Engineer: The target is ribosomal protein bL12, from the large subunit in Blochmanniella pennsylvanica. The binder is a nanobody, numbered sequentially rather than by an antibody scheme.

Target: MSLTKEQILDAISNMSVMDIVRLTSMMEEKFGVSTASLTTVEPDTSEAIVEEQTEFNVFLTAIGNNKIPVIKTVRSITGLGLKEAKELVESAPVILKESINKDDAETLKKTLETVGASVEIK

Starting binder: QLQLVESGGGLVQPGGSLRLSCEASGFAVSDTYNGWYRQAPGKQRELVAFIFRDGSTYYADSVKGRFTISRDNAKNTVYLQMNSLRPEDTAIYYCAANRFVGGIPRIYWGKGTPVTVSS

Modelled complex:
């Protein structure tokens, strides 16, 4: 017997709160994990459950010992001219990119760290 | 012309409070990411507090719980409320604004306002 995701969702949506609590306990026992963050015993926790940060900012925190490679990398990342990129890098700690996804932010962080800079994703 | 002007610095006793102001001209602070930085003699400039475009904030560990950054869009001004001041907070405090135009960042600096915390 195979069960689709939709059939499982429909069954759960018809369950009482006490039945869902019971099911969660069975799942914790069966899978050996805590699912407390998946239960809604507190009605006003929905924002914490559904909200996940999807936009990130890249923060240059230190430029390291090799300013010229960092400036070159920042020019590539930002599209700035040399003068503007130099001014930005010399102003560290400073924001370099806004509103990008986690994967892109991590890629930029790695790229900048490779040239000796220190970067934080916020 | 784009300009940031700091004010509110001065001499204060340890445990005292100051409120720094940073008034922007030529752009709206609501469209920017704003930070307060400080530089003590012989030290590198450090970020003290930062306010994102969406209003969320970030603080250096050394000032967390004592300093509060805020932004008043109607007055086009960014504030730094500094409470429980310590001698190690002595520095020149700089206001900065990061503007993104077409995804391209530009940073603007004020001239700085000195803060001295001393008996």
């Amino acid at each position: 017997m195979s069960l689709t995701k939709e059939q499982i969702l429909d069954a759960i949506s018809n369950m009482s709160v006490m039945d869902i609590v019971r099911l969660t306990s069975m799942m914790e026992e069966k899978f050996g994990v805590s699912t407390a963050s998946l239960t809604t015993v507190e009605p006003d926790t929905s924002e914490a459950i559904v909200e996940e940060q999807t936009e990130f900012n890249v923060f240059l925190t230190a430029i390291g010992n090799n300013k010229i490679p960092v400036i070159k990398t920042v020019r590539s990342i930002t599209g700035l001219g040399l003068k503007e990129a130099k001014e930005l890098v010399e102003s560290a700690p400073v924001i370099l990119k806004e509103s990008i996804n986690k994967d892109d932010a991590e890629t930029l962080k790695k790229t900048l760290e490779t040239v000796g800079a220190s970067v934080e994703i916020k | 012309q784009l300009q940031l002007v700091e004010s509110g610095g001065g001499l204060v006793q340890p445990g005292g409070s100051l409120r720094l102001s940073c008034e922007a001209s030529g752009f709206a602070v609501s469209d920017t990411y704003n930070g307060w930085y400080r530089q003590a003699p012989g030290k590198q400039r450090e970020l003290v507090a930062f306010i994102f475009r969406d209003g969320s904030t970030y603080y250096a560990d050394s000032v967390k719980g004592r300093f509060t950054i805020s932004r008043d869009n109607a007055k086009n001004t960014v504030y730094l409320q500094m409470n429980s001041l310590r001698p190690e907070d002595t520095a020149i405090y700089y206001c900065a604004a990061n503007r993104f135009v077409g995804g391209i960042p530009r940073i603007y600096w004020g001239k700085g306002t000195p803060v001295t915390v001393s008996s």

What is the site like?

Analyst: It spans strands, loops and helices, with hydrophobic target residues such as F59, L88 and I95 alongside charged ones such as E98 and K122. All structures and binding effects here are model predictions, and experiments might show something different.

Engineer: What does F100P in the binder's CDR3 do?

Analyst: Predicted binding is weaker, so the starting design remains the baseline. F100 lies against target I95, L96, K97 and E98, whereas the proline variant cannot be placed reliably. Losing the broad ring and constraining the backbone could both contribute.

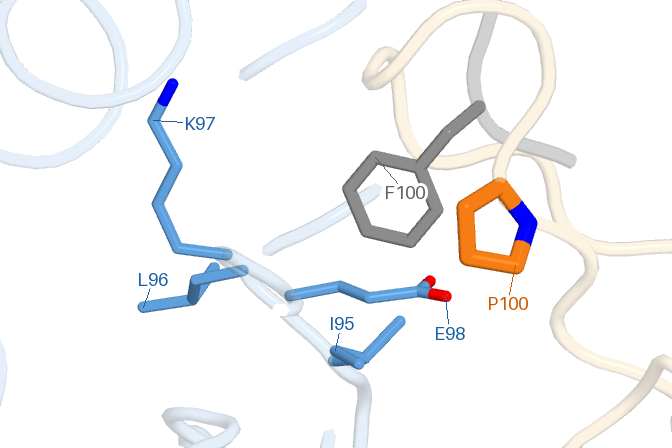
F100P is shown with the old side chain gray, the new one orange, and target I95, L96, K97 and E98 blue. In every panel, a dashed line is a polar contact in that particular model; some don't hold up in repeat predictions, and the text doesn't count them.

Engineer: What about Y33D in CDR1, with R99L and R106Y in CDR3?

Analyst: Predicted affinity is far lower, and the swaps are dropped. Binder Y33 touches target I95 and hydrogen-bonds to E98, R106 grazes target L80 and E84, and R99 has no stable partner. The variant has no trustworthy pose, and no single swap can be blamed.

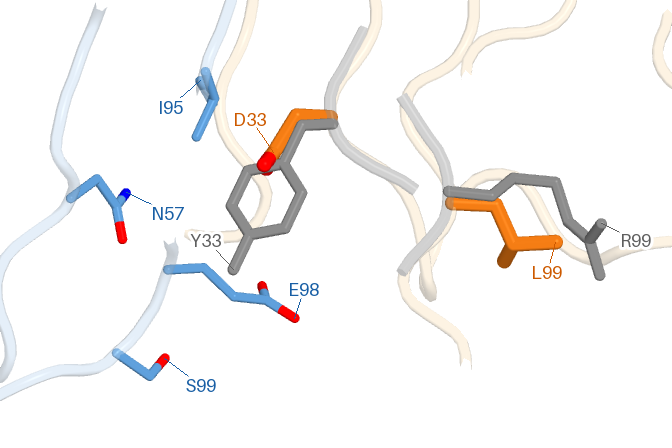
Y33D and R99L appear with target N57, I95, E98 and S99.

Engineer: And Y58K in CDR2 with I104V in CDR3?

Analyst: This variant is predicted to bind better and becomes the baseline. Y58 only brushes target K122, but K58 rests against target F59 and forms a salt bridge with E120. V104 keeps isoleucine's contact with target L80. The new charge pair is a plausible explanation, though the swaps are not separated.

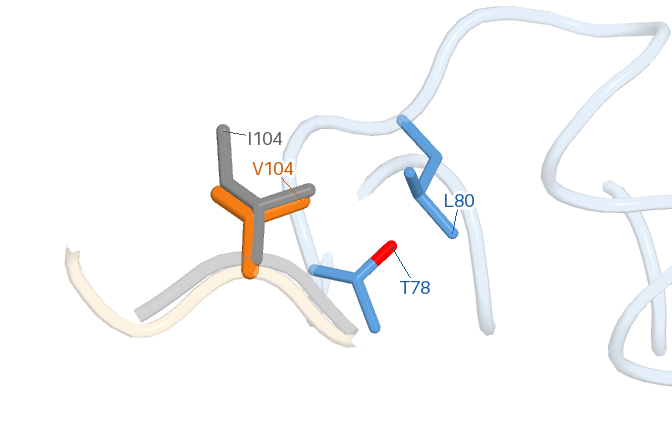
I104V is shown beside target T78 and L80.

Engineer: How do A28T, T32V and Y33D in CDR1 fare alongside R106Y?

Analyst: Predicted binding is about the same, so the baseline stays. Binder position 33 gives up target I95 and E98 for F59, while the other swapped positions make no lasting contact. The pose shifts, with binder Y37 moving its hydrogen bond from the backbone of target P93 to that of S91, and binder L47 and F50 leaving F59. Gains and losses may cancel.

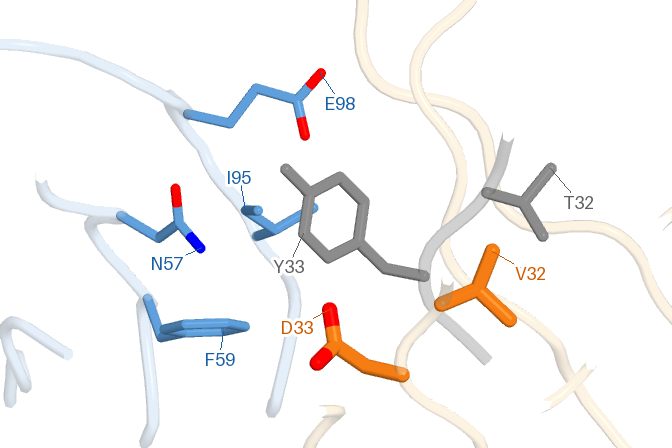
Y33D and T32V are drawn with target N57, F59, I95 and E98.

Engineer: Suppose T32V, Y33D and R106Y come with V101R in CDR3.

Analyst: The predicted effect is slightly positive, and all four carry forward. D33 again meets target F59 in a similarly shifted pose, and now binder F52 touches F59 too. Neither valine nor arginine at 101 engages the target steadily, so any contribution from that swap may be indirect.

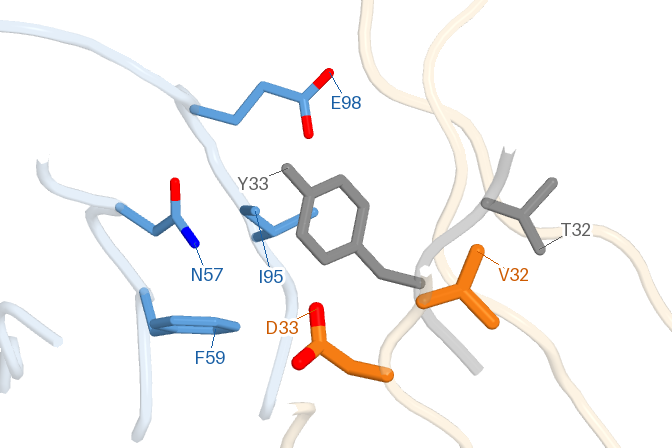
Target N57, F59, I95 and E98 accompany this view of Y33D and T32V.

Engineer: What if D33Y, K58Y and V104I restore those starting residues?

Analyst: Predicted affinity hardly changes, and the baseline is retained. Y33 regains target I95 and E98, Y58 exchanges target T61 and the E120 salt bridge for F59 and K122, and position 104 stays on target L80. The restored contacts may offset the lost charge pair.

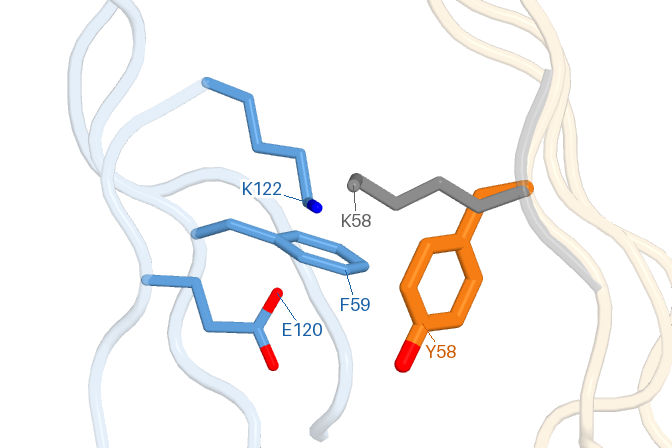
K58Y is shown near target F59, E120 and K122, with the old binder laid onto the new pose.

Engineer: What happens with D33G, K58Y and the CDR3 swap N98Q?

Analyst: That variant is predicted to bind worse and is set aside. G33 loses target F59 and only skims I95. Y58 touches target F59, T61 and E120 but cannot form a salt bridge, and binder D54 loses its own bridge to target K122. Q98 preserves asparagine's contacts, including the hydrogen bond to the target I95 backbone. The missing charge pairs may account for the decline.

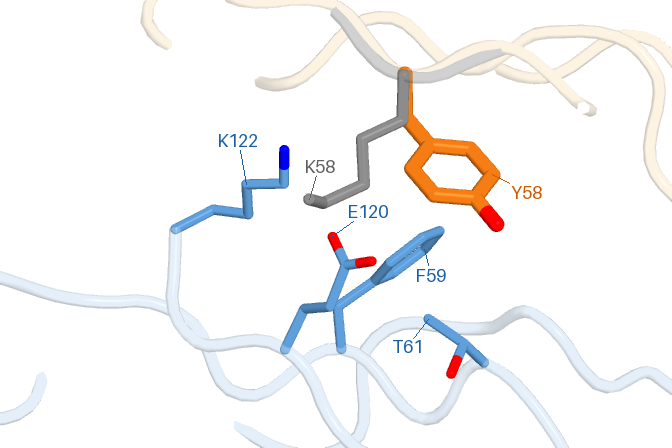
K58Y appears with target F59, T61, E120 and K122, the old binder superimposed on the new pose.

Engineer: And D33G with F100I and G102R in CDR3?

Analyst: Predicted binding is much weaker, so none is kept. In the baseline, D33 meets target F59, F100 covers target I95 through E98, and G102 has no regular partner. The variant yields no dependable pose. Branched isoleucine may be a poor substitute for a flat ring, consistent with F100P, but the other swaps could also matter.

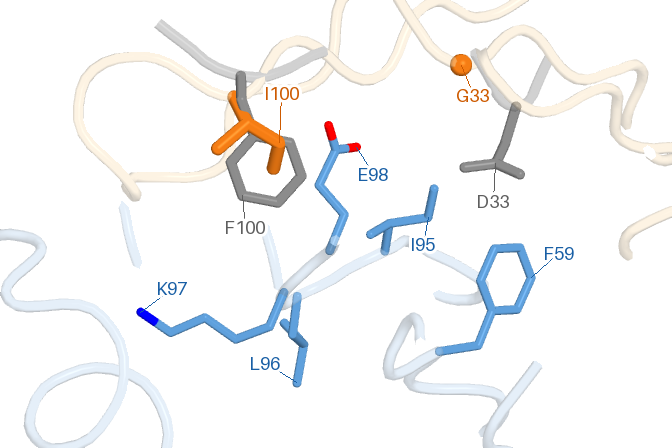
F100I and D33G are shown with target F59, I95, L96, K97 and E98.

Engineer: What does A28T do alone?

Analyst: Its predicted effect is roughly neutral, and it is not adopted. Neither alanine nor threonine holds a contact with the target. Elsewhere, binder Y37 gains contact with target P93 while binder N98 and P105 lose some packing.

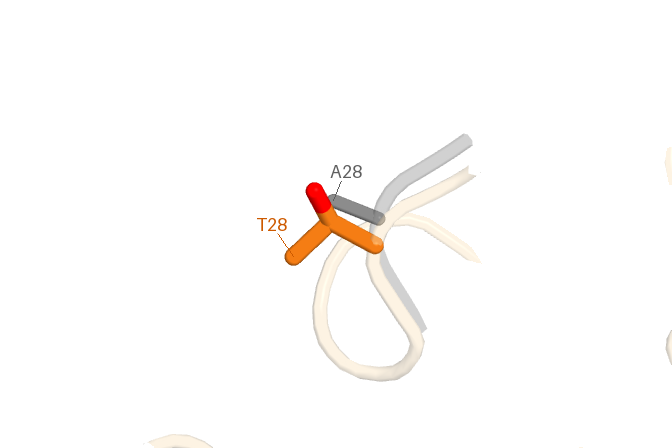
A28T is shown with no target residue close enough to draw.

Engineer: And G102R alone?

Analyst: Predicted affinity is essentially unchanged, so glycine stays. Like glycine, arginine finds no steady partner. That tolerance suggests the earlier drop came from F100I, D33G or the combination.

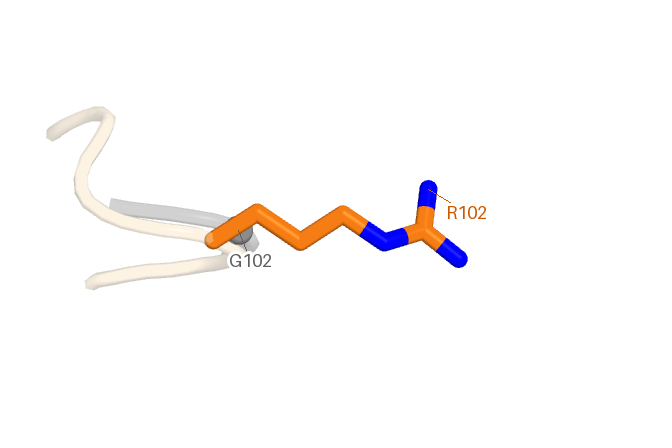
G102R is pictured without target residues, as none is near enough.

Engineer: How about A28T with T57I in CDR2 and G103S in CDR3?

Analyst: Predicted binding is much stronger, making this the baseline. None of the old residues contacts the target consistently, and of the new ones only S103 grazes target K97. The contacts do not explain so large a gain. A28T was neutral alone, which points to the other swaps or a joint effect.

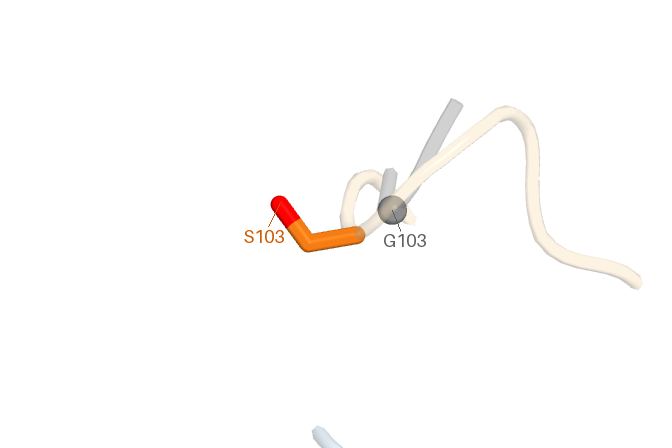
G103S is shown with no target residue within drawing distance.

Engineer: What about R99L by itself?

Analyst: Predicted affinity is higher, and leucine joins the baseline. Neither side chain has a stable target contact, so the cause is unclear, though an effect on CDR3's shape is possible. This swap was also in a variant predicted to bind far worse, so a group's result need not apply to each member.

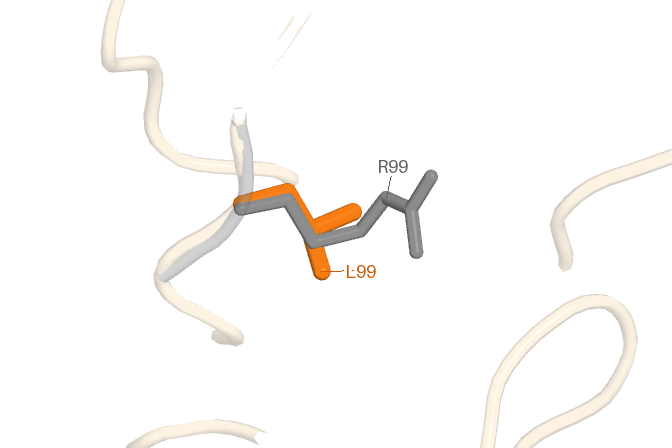
R99L appears with no target residue near enough to include.

Engineer: What comes of F50V and F52Y in CDR2, plus Y106W?

Analyst: The predicted effect is strongly negative, and the baseline stands. Binder F50 rests on target P93, F52 on target F59 and K122, and Y106 lightly touches target L88. No reliable pose emerges for the variant. Shrinking one phenylalanine and adding a hydroxyl to the other may disrupt packing, though the bulkier tryptophan could contribute.

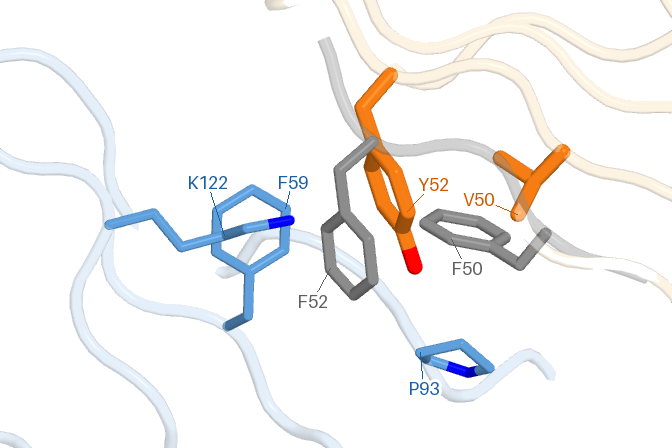
F52Y and F50V are drawn with target F59, P93 and K122.

Engineer: And D33Y with R101P?

Analyst: This pair is predicted to bind far worse and is discarded. Y33 trades target F59 for N57, I95 and E98, hydrogen-bonding to N57 and E98, while binder Y37 loses target S91. Position 101 has no steady contact either way. Since D33Y was tolerated in another combination, proline may be distorting the loop beside F100, but that is not isolated.

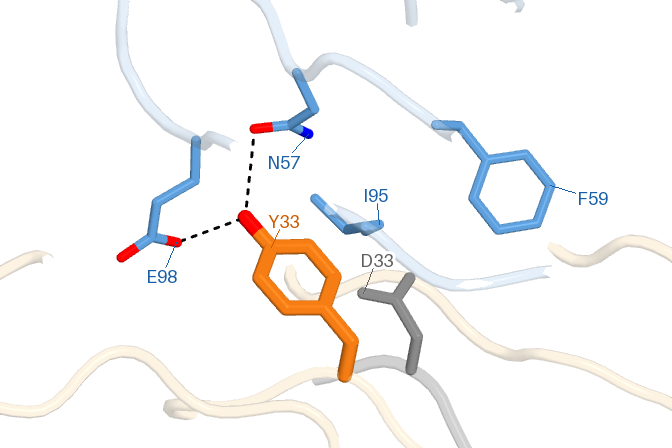
D33Y is shown among target N57, F59, I95 and E98.

Engineer: Which design is best overall?

Analyst: It carries A28T, T32V, Y33D, T57I, Y58K, R99L, V101R, G103S, I104V and R106Y. It is predicted to bind far better than the start, with a confidently modelled interface.

Final binder: QLQLVESGGGLVQPGGSLRLSCEASGFTVSDVDNGWYRQAPGKQRELVAFIFRDGSIKYADSVKGRFTISRDNAKNTVYLQMNSLRPEDTAIYYCAANLFRGSVPYIYWGKGTPVTVSS

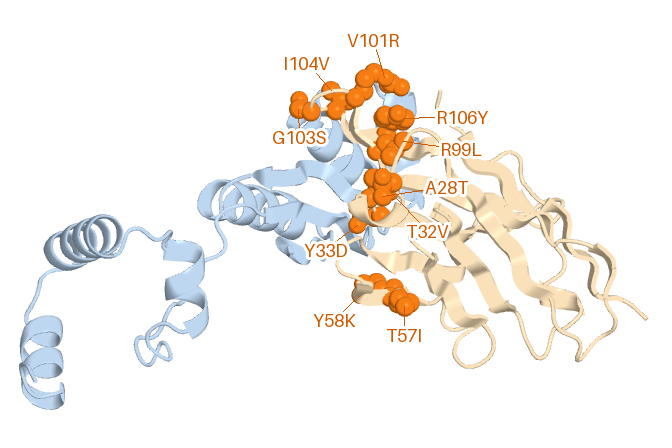
The final complex shows the target in pale blue and the binder in pale orange, with side chains changed from the start as orange spheres.

Engineer: So what does this target want from a binder?

Analyst: The predictions favor hydrophobic packing supported by complementary charges. Aromatic binder residues cover much of the site: F100 on target I95 through E98, F50 on P93, and F52 on F59 and K122. The binder's smaller nonpolar V104, P105 and I107 cover the target patch around L80 and L88. Positive R53 and K58 pair with target E98 and E120, and negative D54 with target K122. Binder Y37 and N98 hydrogen-bond to the target backbone, and W109 to target E87.

Binder position 33 accommodates aspartate or tyrosine depending on context. Positions with little direct contact matter too, with leucine favored at 99 and T28, I57 and S103 favored as a group. The predictions argue against proline at 100 and, less certainly because those swaps came in groups, against isoleucine at 100, proline at 101, glycine at 33 and replacing the F50 and F52 pair.